# Reading a minibinder's interface with elongation factor P

The target is elongation factor P from Candidatus Berkelbacteria: MFSIASLKPGIKILVDNIPFEVLEAHHSKMARSVGQTQTKFKNLLNNSVISKVFSGNITLEPADIFYKKSQFLYCDSDNFIFMDPKTFEQIEIANEKILDKKKWLREEQEVDLMFWENQAIGINLPAKITLKVKEALPGVKGDRQSAGTKKITLETGAQIDAPLFIKTGDKVLINTELNQYIKRI

The starting design is a 71-residue minibinder: MTEKEKEILRIEKNFLETLKEYLERIIRIAKEAEKEKSKKRKKELEEEVETRKGPVAAHIEQFPEVIEEML

Predicted complex (target, then binder):
Amino acid sequence: MFSIASLKPGIKILVDNIPFEVLEAHHSKMARSVGQTQTKFKNLLNNSVISKVFSGNITLEPADIFYKKSQFLYCDSDNFIFMDPKTFEQIEIANEKILDKKKWLREEQEVDLMFWENQAIGINLPAKITLKVKEALPGVKGDRQSAGTKKITLETGAQIDAPLFIKTGDKVLINTELNQYIKRI
Amino acid sequence: MTEKEKEILRIEKNFLETLKEYLERIIRIAKEAEKEKSKKRKKELEEEVETRKGPVAAHIEQFPEVIEEML
């Protein structure tokens, strides 16, 4: 059980039999008043975000979320297929639960599968991954204002800004949370 | 047959199914490369075959490690 005042980002809670992740929680209390907590939650089943204000000190049930290491194998018309590296069992997750992360998934990518009530409901990607550059056009004109970055296309289809020296075929380290180039490998 | 022995057989079955899938994909791509008329496209397909050999080798290497930890 979680007190509403103790919520912080990353906590998993159960509301009306739906698992949520706390994204933000801001508690305020004035003397002689009932405290208020402004929250933002991510619905872990559909990835929607809601905001809610709670009055008083309510308690919330924890959501029993666990993660298993896995490896992305392939996708088909309906599902993304992953493999448990210890049992080699294949696990399917419906395409709509992965679509927002598809742009980062290369075959063989290690991910954590998110489980709730013994069902795989999503994935967590590593914050940093390495991908090969599929297309990087030559840098733009020698304008000093343009000496920063250019768009590149990664092997998975994702597009990001990268330094002008990056070439097709390079391997680059990417921050998947910020959608940013980190360095060349 | 013990429960551990049954689990090892399940793991072996799963391992072999994934290995079969990896190899079938490589064979399909290699056959496409043999039929391809474009020199550029053919080279791309041949490079993909080589790249996909890595996952096969890694998969084969992993199996004895998993079995050893169970014994």

The site on the target spans several strands and their neighbouring loops. Target residues L73, Y74, M83 and F88 offer hydrophobic surface, a loop carrying P85, K86 and T87 leads into the strand bearing F88, E89 and Q90, and E107 and E108 form an acidic patch. The binder meets this surface with two helices.

All structures and binding outcomes here are computer predictions, not measurements. Each mutant is made from the best design so far, the current lead, and compared with it.

## The second helix and the ends of the site

Under E69->A, predicted affinity for the target holds steady. This position on the binder's second helix has no lasting contact with the target as either glutamate or alanine, so there seems to be little to gain or lose. The starting design remains the current lead.

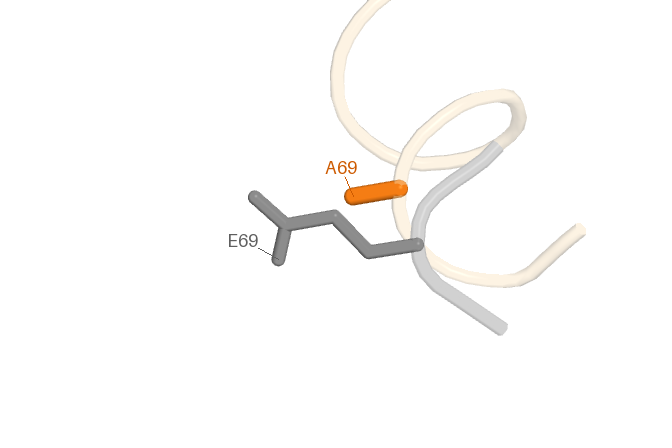
Close-up of E69->A, with the old side chain gray and the new one orange; target residues, blue in the close-ups, are too distant to be drawn here. Dashes in these pictures mark polar contacts in a single prediction; the text follows the consensus of the predictions, so the two can differ.

Together, R25->V and Q62->P render the binder far less sticky toward the target in the model. In the lead, binder R25 on the first helix forms a salt bridge with target E107, while binder Q62 on the second hydrogen bonds to the backbone of target P85 and rests against P85 and F88. The mutant cannot be placed reliably on the target. Valine removes a charge and proline can disrupt a helix, so either could be responsible. Neither is kept.

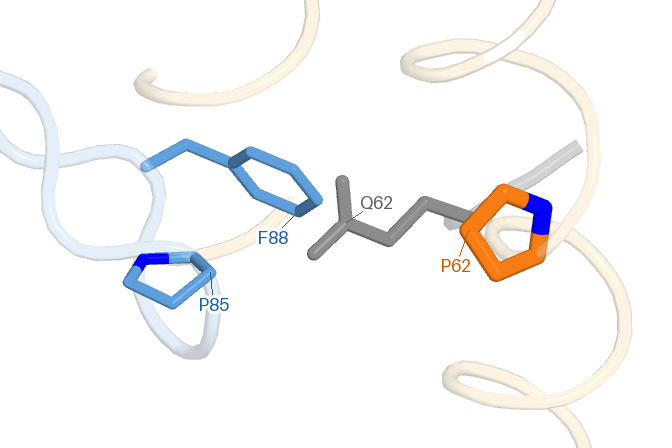
Q62->P beside target P85 and F88, with the mutant laid onto the earlier design's pose.

## The first helix along the target's strands

With T18->F, modelled target engagement is comparable to that of the current lead, which stays. Binder T18 touches target M83 and hydrogen bonds to Q90, whereas phenylalanine lies against L73 and M83. Elsewhere, binder H59 leaves target M83 and F88 for a hydrogen bond to E108, and binder Q62 loses its backbone hydrogen bond. The gains and losses may simply cancel.

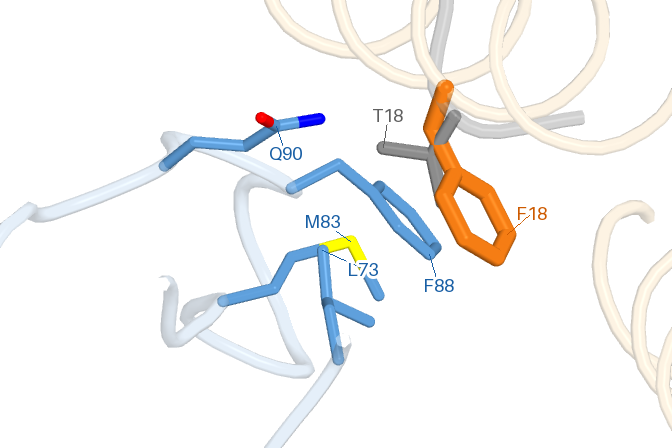
T18->F among target L73, M83, F88 and Q90.

The predicted outcome of N14->K is a loss of binding. Binder N14 hydrogen bonds to the backbone of target T87 and sits against F88 and E89. With lysine, no dependable bound arrangement emerges. A short, neutral amide probably suits this spot better than a long, charged chain, and N14 is retained.

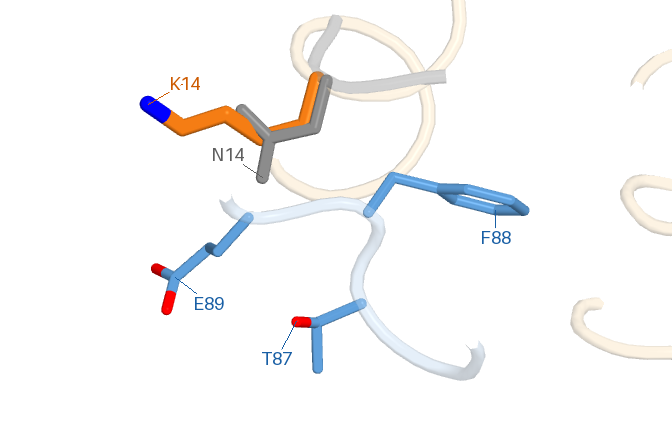
N14->K beside target T87, F88 and E89.

According to the structural model, T18->V with E69->A increases binding. Binder V18 nestles against target L73, M83 and Q90, giving up threonine's hydrogen bond, while A69 still makes no steady contact. Binder E21 trades its hydrogen bond to target Q90 for contact with Y74, and binder H59 loses touch with target M83.

Since E69->A alone makes no real difference, valine is the likely source of the gain. It is about the size of threonine, so it may add hydrophobic contact without the rearrangement that accompanies phenylalanine. Both substitutions enter the current lead.

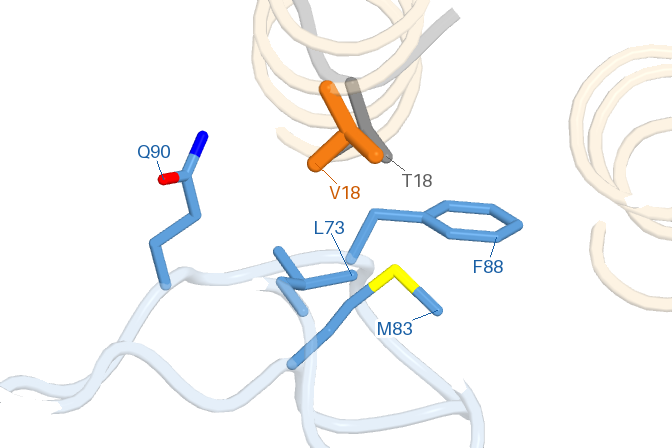
T18->V among target L73, M83, F88 and Q90.

## The second helix at E107 and E108

E21->Q with P55->R is expected to improve binding. Binder Q21 exchanges contact with target Y74 for a hydrogen bond to Q90. Where binder P55 only leaned on target E108, arginine adds salt bridges to E107 and E108, although binder V18 slips away from target L73. Positive charge complements this patch, and removing proline may steady the helix, but the substitutions arrive together and neither can claim the gain alone. Both are carried forward.

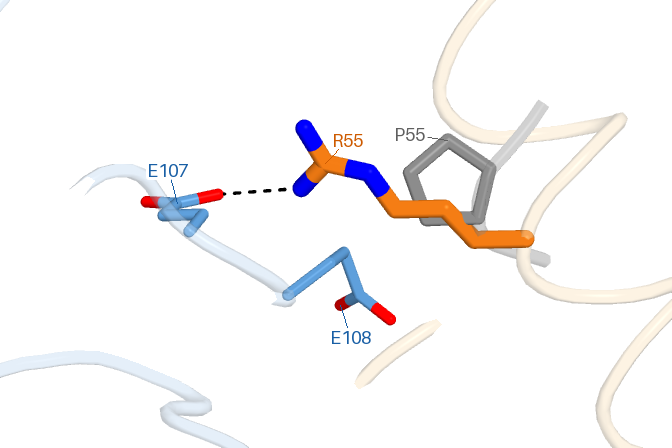
P55->R facing target E107 and E108.

Under R55->G and F63->Y, predicted affinity drops sharply. Binder G55 loses the salt bridges and only grazes target E108, while Y63 meets target F88 as phenylalanine did. Binder Y22 also loses a hydrogen bond to target E108, though binder V18 and R25 pick up contacts with target L73 and Y74, respectively. Glycine, with no side chain and a poor fit to helices, is the natural suspect, but the added hydroxyl at position 63 could also matter. The lead is unchanged.

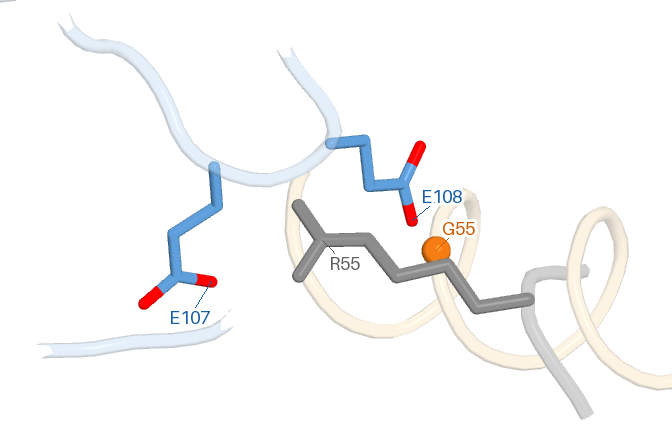
R55->G facing target E107 and E108.

## Around T87 and F88

N14->L and V18->A leave the modelled binder much less sticky. Leucine's side chain cannot reproduce N14's hydrogen bond to target T87, and alanine offers less surface than valine to target M83 and Q90. These are chemical inferences, because the mutant's position on the target is uncertain. Both substitutions are dropped.

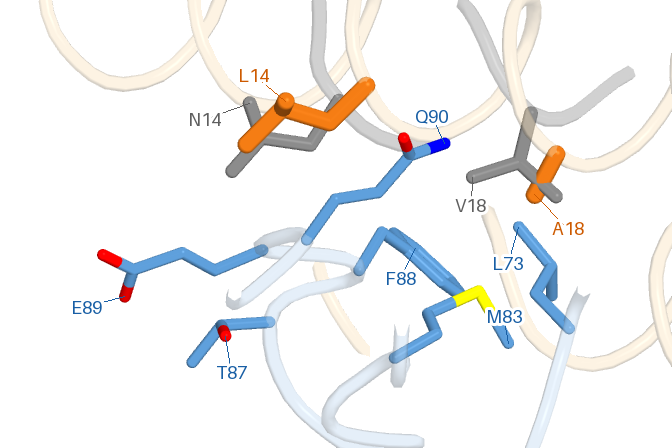
N14->L and V18->A with target L73, M83, T87, F88, E89 and Q90.

With N14->D and F63->R, computed target engagement falls far below that of the current lead. Both original binder residues touch target F88, and the mutant has no trustworthy placement. Aspartate resembles asparagine in shape but cannot donate a side-chain hydrogen bond, and both substitutions would bring charge near a hydrophobic ring. Either could be costly, and neither is kept.

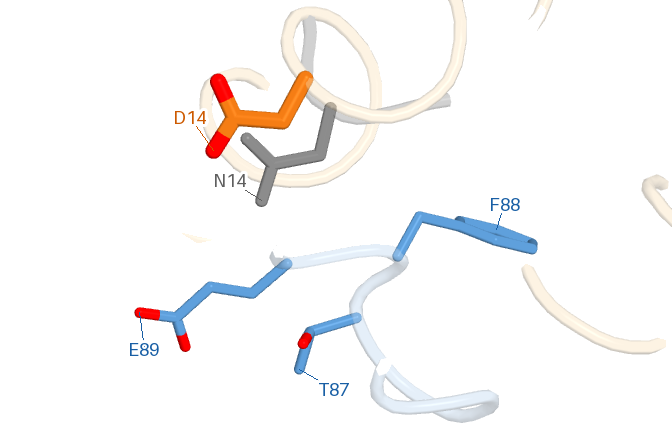
N14->D beside target T87, F88 and E89, with the mutant laid onto the earlier design's pose.

## Both helices at the acidic patch

The predicted outcome of Y22->R is a gain in binding. On the binder's first helix, Y22 contacts target L73 and hydrogen bonds to E108. Arginine replaces these contacts with a salt bridge to E108. As this is the only substitution, it suggests that pairing with the acid is worth more here than the ring's hydrophobic contact. R22 joins the current lead.

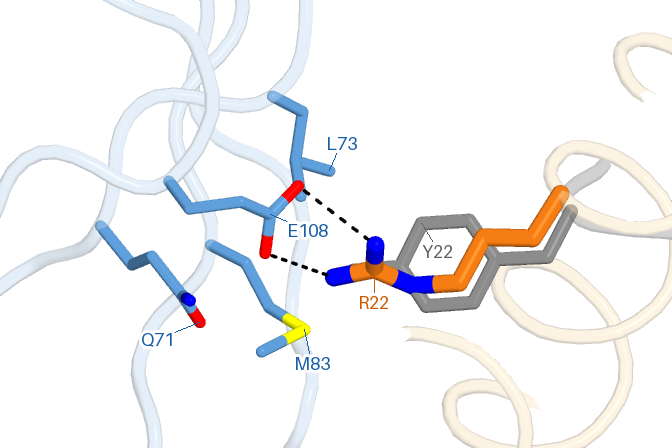
Y22->R among target Q71, L73, M83 and E108.

According to the model, E17->D with R52->Y decreases binding. Binder position 17, on the first helix, only brushes target Q90 before and after. On the second helix, binder R52's salt bridge to target E107 becomes a tyrosine hydrogen bond. Losing the charge pair is the likelier cause, though it is not tested alone. The lead stands.

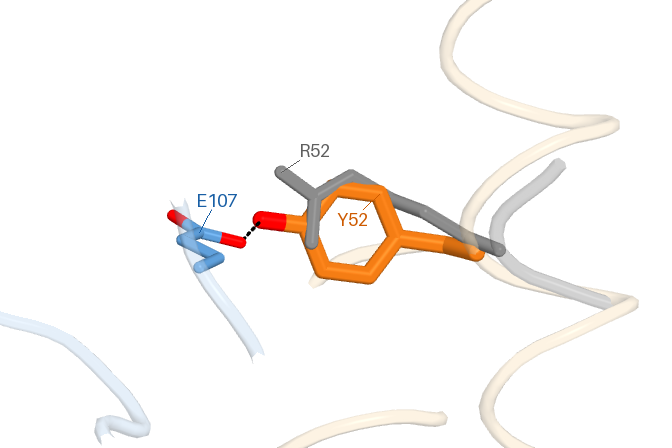
R52->Y facing target E107.

R25->M with F63->N is expected to weaken binding greatly. Binder M25 loses the salt bridge to target E107 and finds no stable replacement. Binder N63 lies against target F88, which F63 only skims in the current lead, and binder R22 gains a hydrogen bond to target Q71. However, binder Q62 loses its hydrogen bond to target P85 and its contact with F88, and binder V66 parts from target K86. Both ends of the interface suffer, so the blame cannot be assigned, and the mutant is set aside.

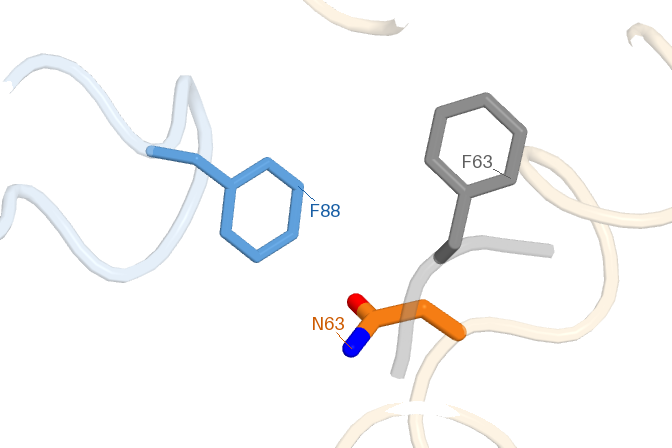
F63->N beside target F88.

Under E17->N and R52->M, predicted affinity goes down. Binder position 17 again hardly reaches target Q90, and M52 has no lasting contact where arginine paired with target E107. Binder F63 settles closer to target F88, but the lead keeps its place. Both mutants lacking R52 fare worse, which points to its charge, although both also alter position 17.

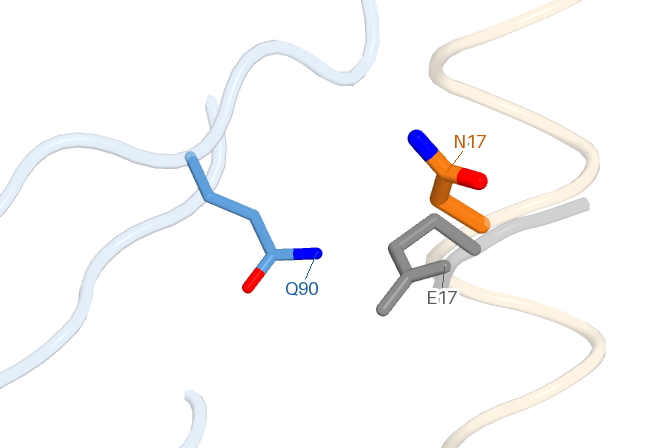
E17->N near target Q90.

## Across the site, from Y74 to E108

In the model, Q21->I and R55->W make the binder no more or less sticky. Binder I21 swaps the hydrogen bond to target Q90 for contact with Y74. Binder R55, which in this lead pairs with target E107 and rests on E108, gives way to a tryptophan lying across both. Binder V18 regains target L73, while binder E48 comes close to the like-charged target E107. New packing may offset the lost polar contacts, and the lead is retained.

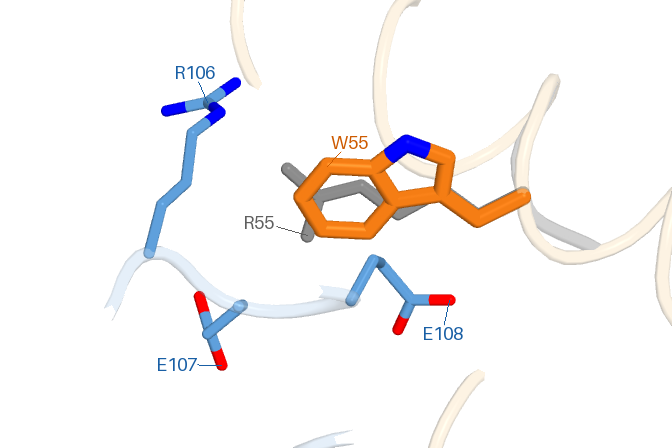
R55->W with target R106, E107 and E108.

With R22->K and V66->L, predicted target engagement is reduced. Binder K22 keeps the salt bridge to target E108. On the second helix, binder L66 touches target F88 but lacks valine's contact with K86, and binder Q62 loses its hydrogen bond to target P85. The larger leucine may unsettle the fit at this loop, or lysine may be an imperfect stand-in for arginine. Neither is carried forward.

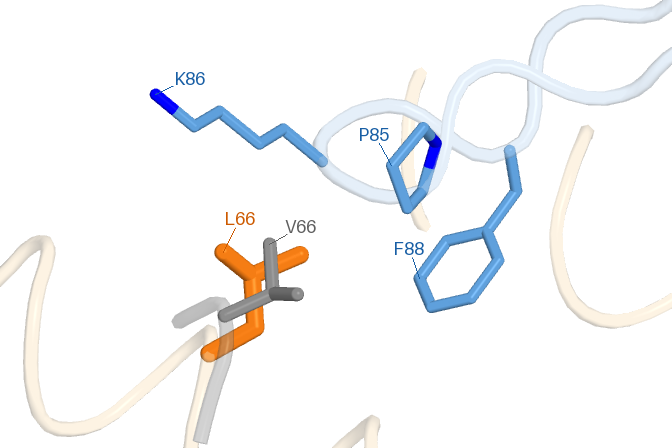
V66->L beside target P85, K86 and F88.

The computed outcome of R55->W alone is no real change in binding, so R55 stays. Tryptophan again covers target E107 and E108 without a salt bridge, and binder E48 again approaches E107. Position 55 therefore seems able to use broad contact in place of charge. Comparison with the earlier double mutant also suggests that Q21->I is roughly neutral.

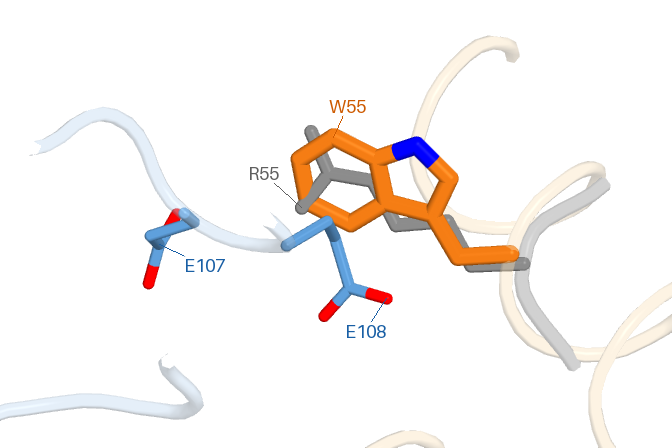
R55->W facing target E107 and E108.

## What this target wants from a binder

The best design carries T18->V, E21->Q, Y22->R, P55->R and E69->A. It is predicted to bind far better than the starting design, with a confidently modelled interface.

Its sequence is: MTEKEKEILRIEKNFLEVLKQRLERIIRIAKEAEKEKSKKRKKELEEEVETRKGRVAAHIEQFPEVIEAML

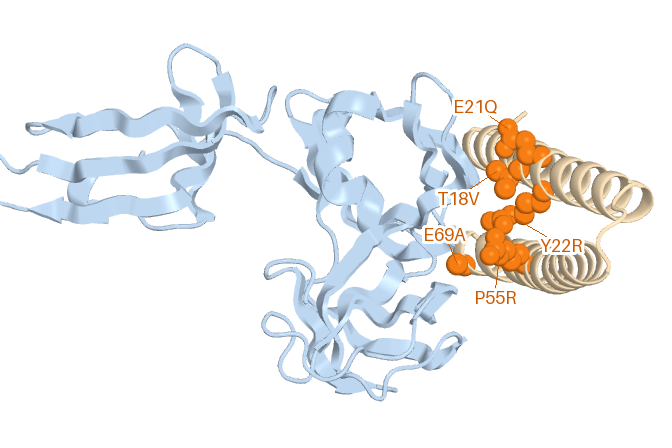
The whole final complex, with the target pale blue, the binder pale orange and the side chains that differ from the start as orange spheres.

The predictions favor a binder that surrounds target F88, here with I11, N14, F15, H59, Q62 and V66, and that uses the amides of N14 and Q62 to hydrogen bond to the neighbouring loop backbone. Every mutant that replaces binder N14, Q62, F63 or V66 fares worse, although only N14->K is tested alone. Charged residues near target F88 and proline at binder position 62 are best avoided.

Over target M83 and Q90, the predictions favor compact, hydrophobic valine at binder position 18, with no benefit from bulky phenylalanine. Position 21 appears to accept either glutamine or isoleucine.

At target E107 and E108, they favor arginine at binder positions 22, 25 and 52, with the clearest evidence at 22. Position 55 does about equally well with arginine or tryptophan, suggesting that it needs a large side chain that reaches the patch. The changes to avoid here, judging from paired substitutions, are glycine at 55 and the loss of positive charge at 25 or 52.